# Mutating a minibinder against fungal ArgJ

The target was the fungal mitochondrial arginine biosynthesis bifunctional protein ArgJ.

Target sequence: MATLLGTIVTDLGVESDLLQQALTHAVDRSFNAISIDGDMSTNDTVALLANAGATDGKIVVDQITNRDFEAFKDNLTEFAQELSQLVVRDGEGATKFVKVSVEGAPSFEAAKTVASTIATSSLVKTALYGQDANWGRILCAVGYSGVKEIDPKKVSVSFIPTDNSTPLKLLVNGEPEQVDEERASEILKMEDLEIRVELNLGTEKTAYWTCDLSHEYISINADYRS

Starting binder sequence: MRKRKGDLAVEVDLEDDDVVVRVYDDGREVFERRFDLEVMSELMGRTGRPVFGAMFFSKDLRYLWALIAKKDRRGRWSFRVLASRR

Modelled complex:
């Protein structure tokens, strides 16, 4: 297993408290929002260094409302997401790259808690490996998240294919859909998958990235033990 | 080694004890950074991992580059560069 430990360098002069805020924001939405090898992601080590060389040592970004700070934070977040997704794609034994999107949350923290609980569920990961459109395991993970505001009657779950073809609805406002099994099989054979969960409790959203638990990994370990 | 991402081209060269990354936008060099191989090896040793990653931004935040480096047990280097334009 290879983990990216990065030094982030910029020519932009950024005040140190703002630099830390940008890093926290980016890491919370990237390196702290991935899961591989069936385990929860551990705290990563990312050092953020700003070199004001391009600005001749001047601090250029010194207020949170500064337009350059917002641009810096957004770019740092987006790039950190790209790098952390590379880590997920390289997960040993993985056959799928899975984005778990949680929308309609009452807070960012609630959205992330739900997303991480789904993304780290071995029952969900094994269902995805088995090409099983198991909304029940996903909903179980939502309930297990411990977010008290969740109302199962408001929860919707869909699979969103990354080739822009028609999404597959599995659960709409707490009611199971009649799943087209052939369509489910088509989507679940793709390497890339998005699980989208709508909570209908607010406007906050986030994503978490994970992989499946391959049958090959499980078989190898079982044979070795026997 | 050269890669394109959008209209960007990337060049990675080993020059003495340095790895040099150059990025071009429509043939014009927009970025150049040098990394000391011994410094990179030291950082890998501190983390206990055979990988190194670094990200760079232009001051106008229009360009973004990343270097990912790995060193195998024989001491052979491999590099991957990502480059993007907003």

All structures and outcomes below are unverified predictions, computed rather than measured.

## Round 1: F56->M/W65->R

Binder residues F56 and W65 lay on neighboring strands and had no assignable contacts, since the starting design could not be docked reliably. I'd call the pair a loser for predicted binding. The variant also lacked a dependable placement, leaving the decline unexplained, and the starting design remained the template.

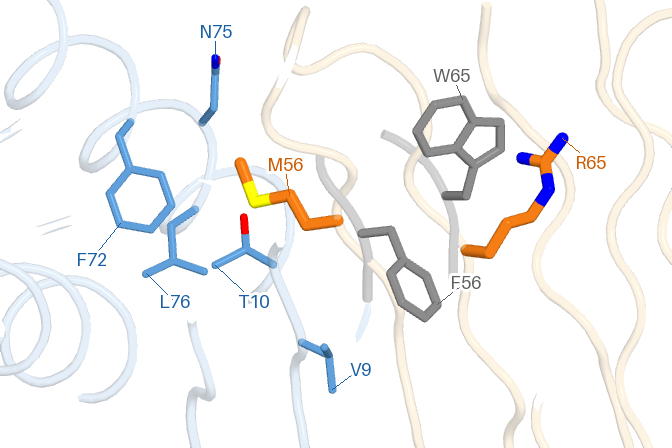
F56->M/W65->R near target V9, T10, F72, N75 and L76, with old side chains gray, new ones orange and target residues blue. Throughout, dashed lines are the polar contacts of just the one model drawn; some don't hold up in repeat predictions, and the text doesn't count them.

## Round 2: L61->W/A66->M

Binder loop residue L61 and strand residue A66 likewise had no established partners. With both enlarged, the binder was expected to bind about as before. Its position stayed uncertain, and neither mutation was kept.

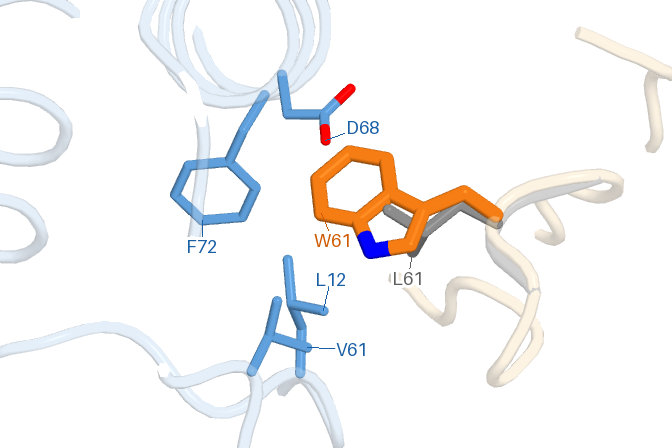
L61->W near target L12, V61, D68 and F72, with the old binder laid onto the new pose.

## Round 3: G53->V

G53 sat in the binder's fourth strand, with no known contacts. Swapped into the template, valine did not appreciably alter predicted binding. Although valine suits strands, no credible interface emerged, and the template stood.

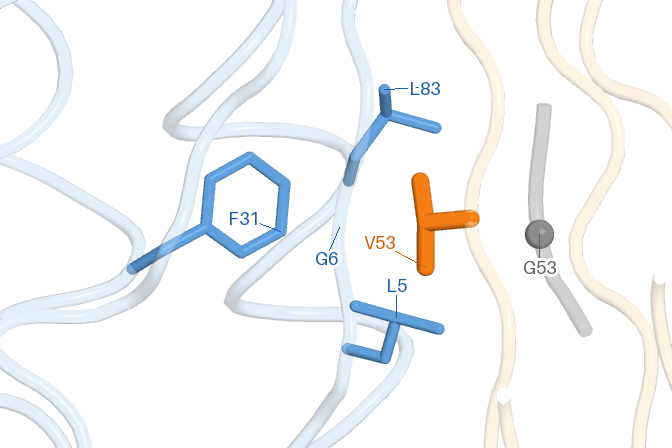
G53->V near target L5, G6, F31 and L83.

## Round 4: L64->R

L64, in the binder's fifth strand, also had no defined partner. I'd call this mutation a winner for modelled binding, and it entered the template. The binder now docked convincingly, with R64 hydrogen-bonding to target N75, forming salt bridges with E78 and E82, and resting against F79. Arginine probably suited this helix face because its stem could cover the aromatic ring while its charged tip reached the acids.

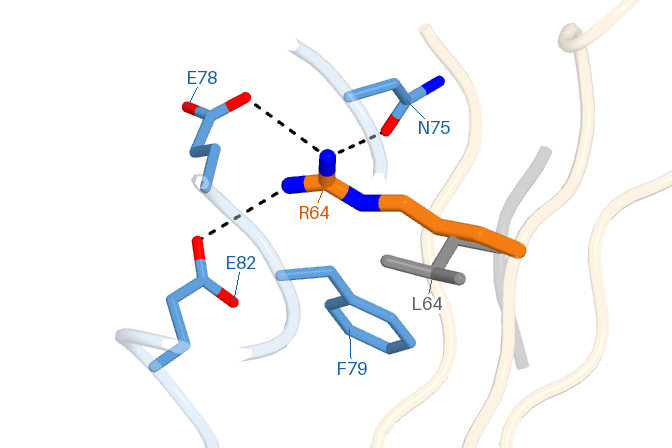
L64->R beside target N75, E78, F79 and E82.

## Round 5: G53->V/A66->G

Binder G53 made backbone hydrogen bonds with target L5 and T7, while A66 pressed against target F79 and L83. Once both were replaced, the binder was predicted to bind far more tightly, and the pair was carried forward.

V53 kept the backbone bonds and added packing against target F31, whereas G66 only grazed F79 and L83. Binder I68 gained contact with target L86 and V87, and binder R49 bonded to the target's L4 backbone. Valine may have filled a gap while glycine let the sheet settle against the helix, but their contributions were not separated on this template.

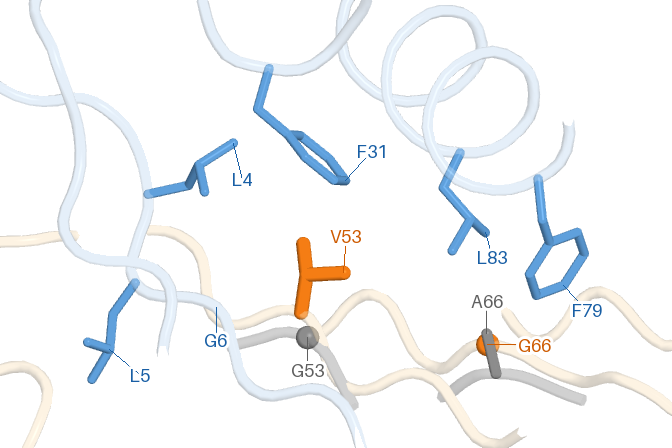
G53->V/A66->G near target L4, L5, G6, F31, F79 and L83.

## Round 6: R64->V/R80->D

Binder R64 engaged target N75, E78, F79 and E82, and binder R80 lay against target L86 and paired with D90. Introduced into the template, the mutations severely impaired predicted binding and were discarded. V64 retained only the F79 contact, and D80 put a negative charge beside target D90. Lost salt bridges and repulsion probably both mattered, despite new ion pairs elsewhere.

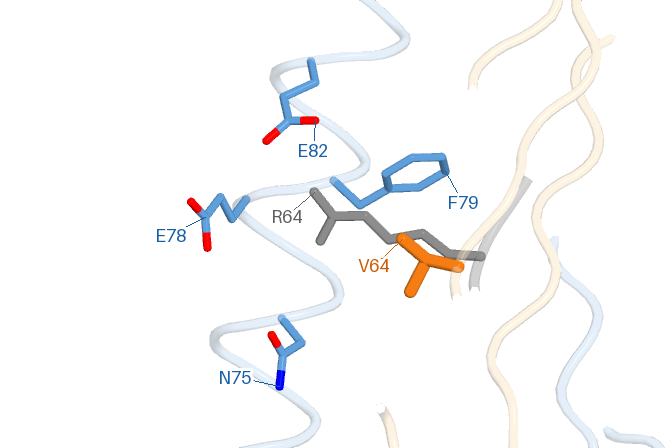
R64->V beside target N75, E78, F79 and E82.

## Round 7: M44->R/A54->P

Binder helix residue M44 brushed target L5, and strand residue A54 brushed T7. I'd call this pair a loser for computed binding, and it was dropped. Both replacements remained marginal contacts, but binder R49 lost its hold on target A2 and L4. Proline, lacking an amide hydrogen, may have distorted the binder's sheet, though the arginine could also have contributed.

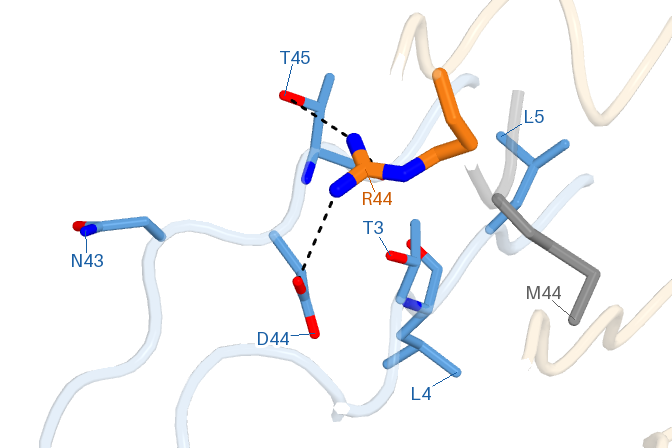
M44->R near target T3, L4, L5, N43, D44 and T45, with the old binder laid onto the new pose.

## Round 8: M55->R/R73->S

Binder M55 paired through its backbone with target T7 and V9 and nestled among I8, F31, F79, A80 and L83. Binder loop residue R73 formed a salt bridge with target E92. With both mutations in place, the binder was expected to bind far more loosely, so the template stood. No reliable docking survived. A charge in the hydrophobic pocket was the likelier cause, although the salt bridge was removed too.

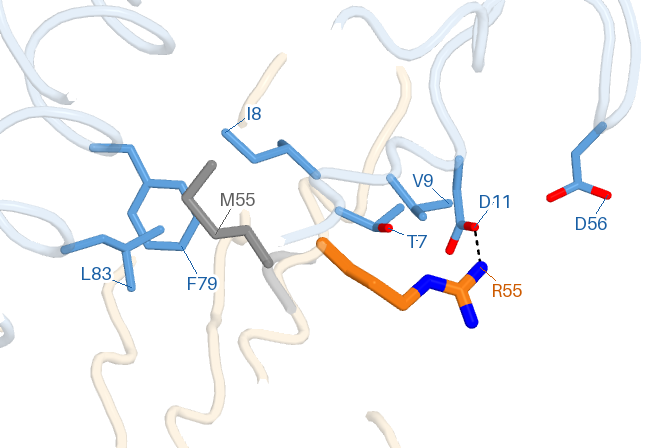
M55->R near target T7, I8, V9, D11, D56, F79 and L83.

## Round 9: F57->I

Binder F57 packed against target I8, N75, L76 and F79, and its backbone bonded to V9, T10 and D11. Placed in the template, isoleucine left predicted binding about the same and was not retained. I57 packed only against L76 and kept the bonds to V9 and T10. New contacts from binder M55, F56 and K59 may have compensated.

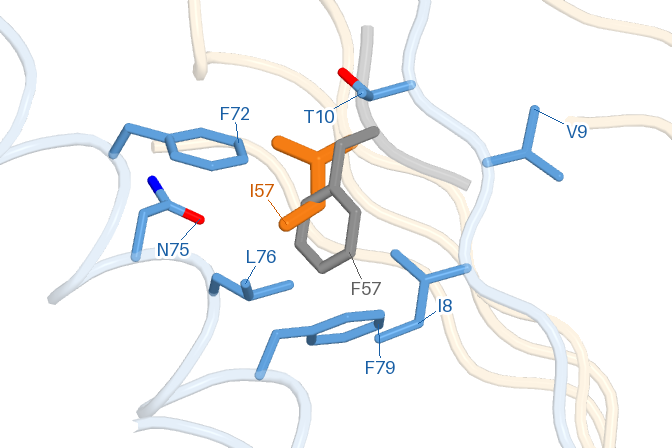
F57->I among target I8, V9, T10, F72, N75, L76 and F79.

## Round 10: R64->Y

Binder R64 still spanned target N75, E78, F79 and E82. I'd call tyrosine a heavy loser for predicted binding, and arginine stayed. Y64 touched only N75, and the binder shifted, giving up contacts with target A2, T3 and L4. A neutral ring apparently could not replace the charged anchor.

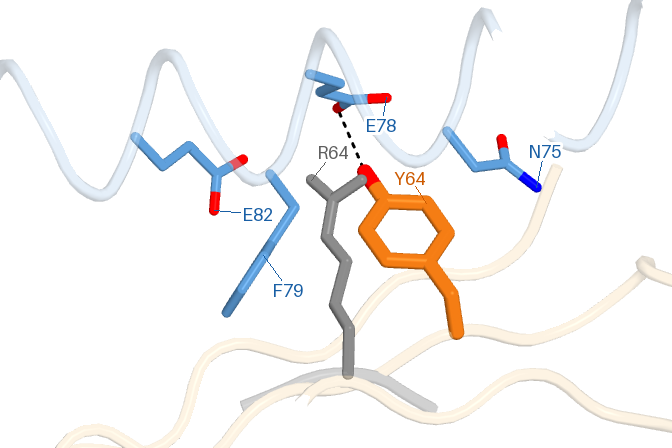
R64->Y beside target N75, E78, F79 and E82.

## Round 11: M55->R/R64->L

Binder M55 filled the hydrophobic pocket, and R64 bridged target E78 and E82. Once both were exchanged, the binder was modelled as binding far more loosely, and the variant was set aside. It could no longer be placed reliably, as in round 8. That recurrence cast suspicion on R55, though losing R64 probably added to the damage.

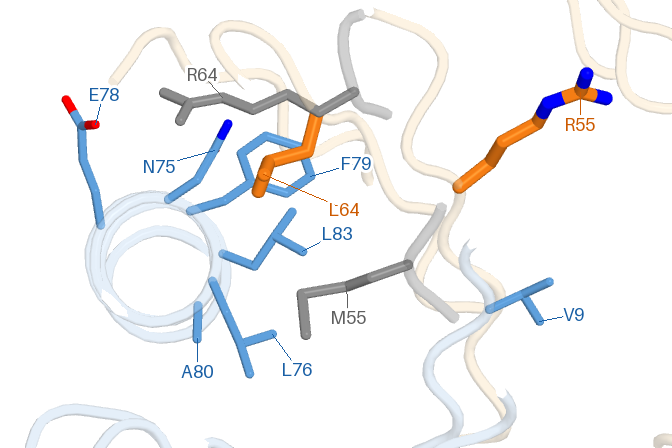
M55->R/R64->L near target V9, N75, L76, E78, F79, A80 and L83, with the variant laid onto the earlier design's pose.

## Round 12: F52->H/R80->E

Binder F52 covered target L5 and T7, while R80 contacted target L86 and D90. Swapped into the template, the pair impaired predicted binding and was rejected. H52 touched only T7, E80 faced the like-charged D90, and binder R49 lost several contacts. Reduced hydrophobic cover and charge repulsion were both plausible causes.

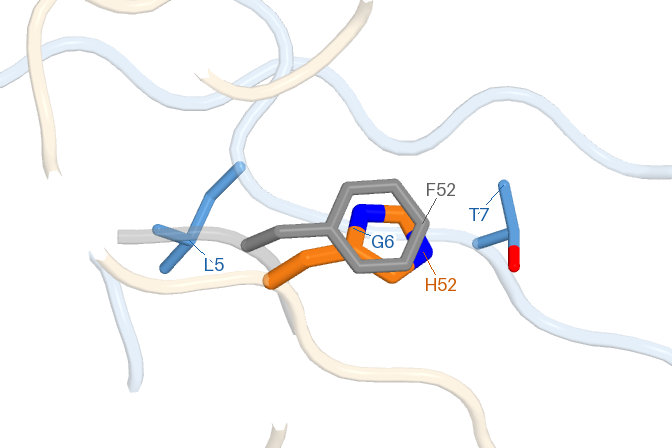
F52->H beside target L5, G6 and T7.

## Round 13: F56->H/R86->Y

Binder F56 rested on target V9, and binder loop residue R86 paired with target E78. I'd call this pair a winner for predicted binding, and both joined the template. H56 only skimmed V9 and D11, Y86 packed against target N75, and binder R64 gained a bond to the N75 backbone. Tyrosine may have helped seat R64, but contacts were also lost, including those of binder L61, and neither mutation was tested alone.

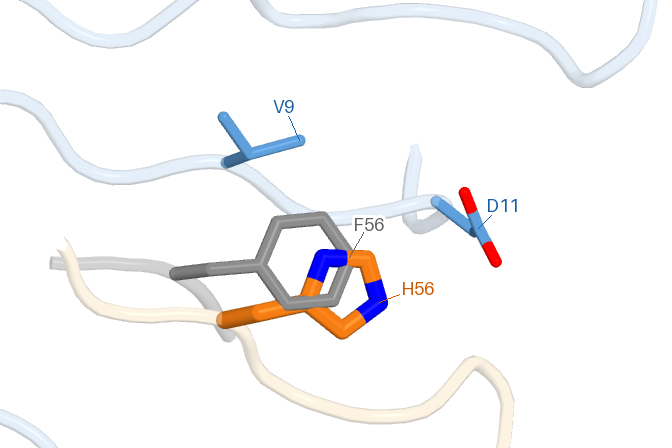
F56->H beside target V9 and D11.

## Round 14: V53->G/G66->A

Binder V53 packed against target L4 and F31, while G66 hardly met target F79 and L83. With both reverted, the binder was expected to bind far more loosely, so V53 and G66 stayed. G53 preserved the backbone pairing but lost the packing. A66 regained contact with F79 and L83, and binder L82 lost touch with L83, suggesting that even a methyl group might prop the surfaces apart. This supported round 5 without dividing the credit.

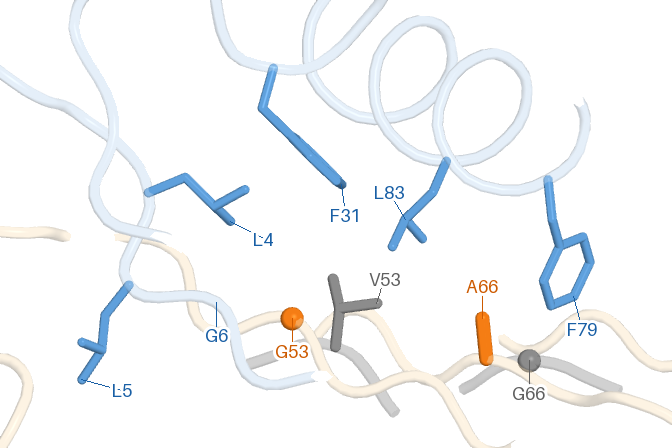
V53->G/G66->A near target L4, L5, G6, F31, F79 and L83.

## Round 15: R64->L

Binder R64 now bonded to the target's N75 backbone, paired with E78 and leaned on F79. Substituted into the template, leucine weakened predicted binding and was not kept. L64 packed against target L76 and F79 but made neither polar interaction, and binder F57 lost contact with N75 and F79. Hydrophobic contact alone seemed insufficient here.

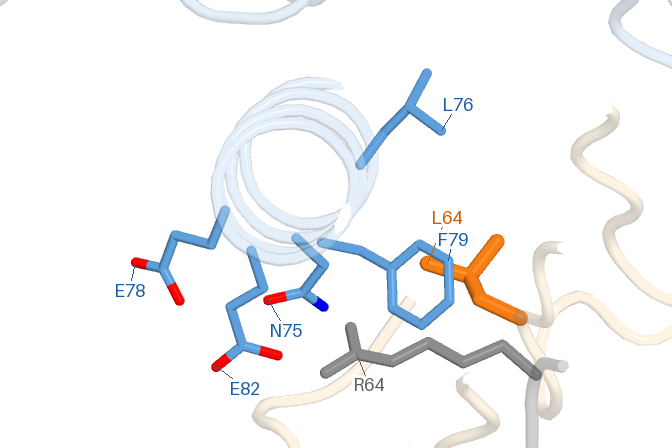
R64->L beside target N75, L76, E78, F79 and E82.

## Round 16: S84->N

S84, in the binder's sixth strand, lightly touched target F79. I'd call asparagine a loser for modelled binding, and serine stayed. N84 only grazed F79 and E82, while binder R64 lost its bond to target N75 and binder L82 lost contact with target L86. The larger side chain may have nudged its neighbors, though its own contacts explained little.

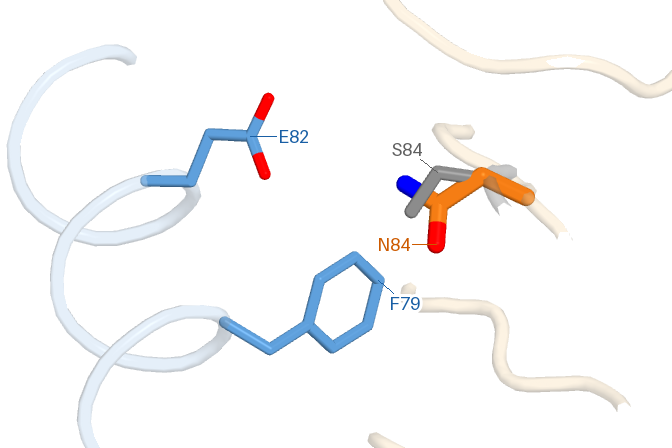
S84->N beside target F79 and E82.

## The resulting design

The best design, from round 13, carried G53->V/F56->H/L64->R/A66->G/R86->Y. It had a confidently modelled interface and was predicted to bind far better than the start.

Final binder sequence: MRKRKGDLAVEVDLEDDDVVVRVYDDGREVFERRFDLEVMSELMGRTGRPVFVAMHFSKDLRYRWGLIAKKDRRGRWSFRVLASRY

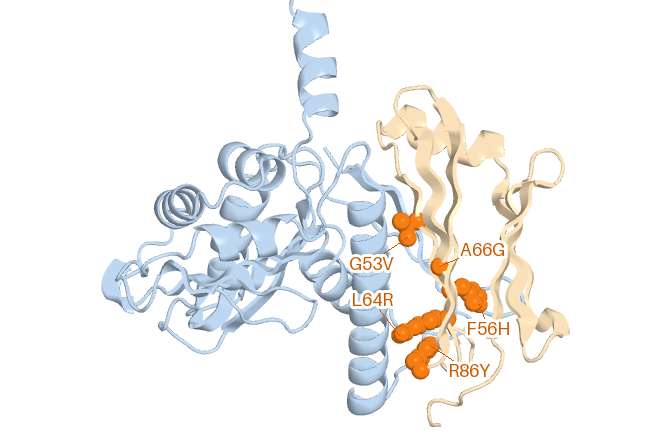
The whole final complex, with the target pale blue, the binder pale orange and side chains that differ from the start as orange spheres.

## What the target wants from a binder

The predictions favored a binder strand that paired with target L5, T7 and V9 through positions 51, 53, 55 and 57. Its hydrophobic side chains carried the core: V53 against target L4 and F31, M55 among I8, L76, F79, A80 and L83, and phenylalanine or isoleucine at 57 against L76. Binder I68 and L82 covered the target helix around L83 and L86. Valine at 53 was favored together with glycine at 66, as was histidine at 56 with tyrosine at 86.

Along the acidic rim, the predictions favored arginine at binder position 64, facing target E78, over leucine or tyrosine. Binder R80 and R73 met target D90 and E92. They argued against asparagine at 84 and, from combined mutations only, against a charge at 55, an acid at 80 and proline at 54.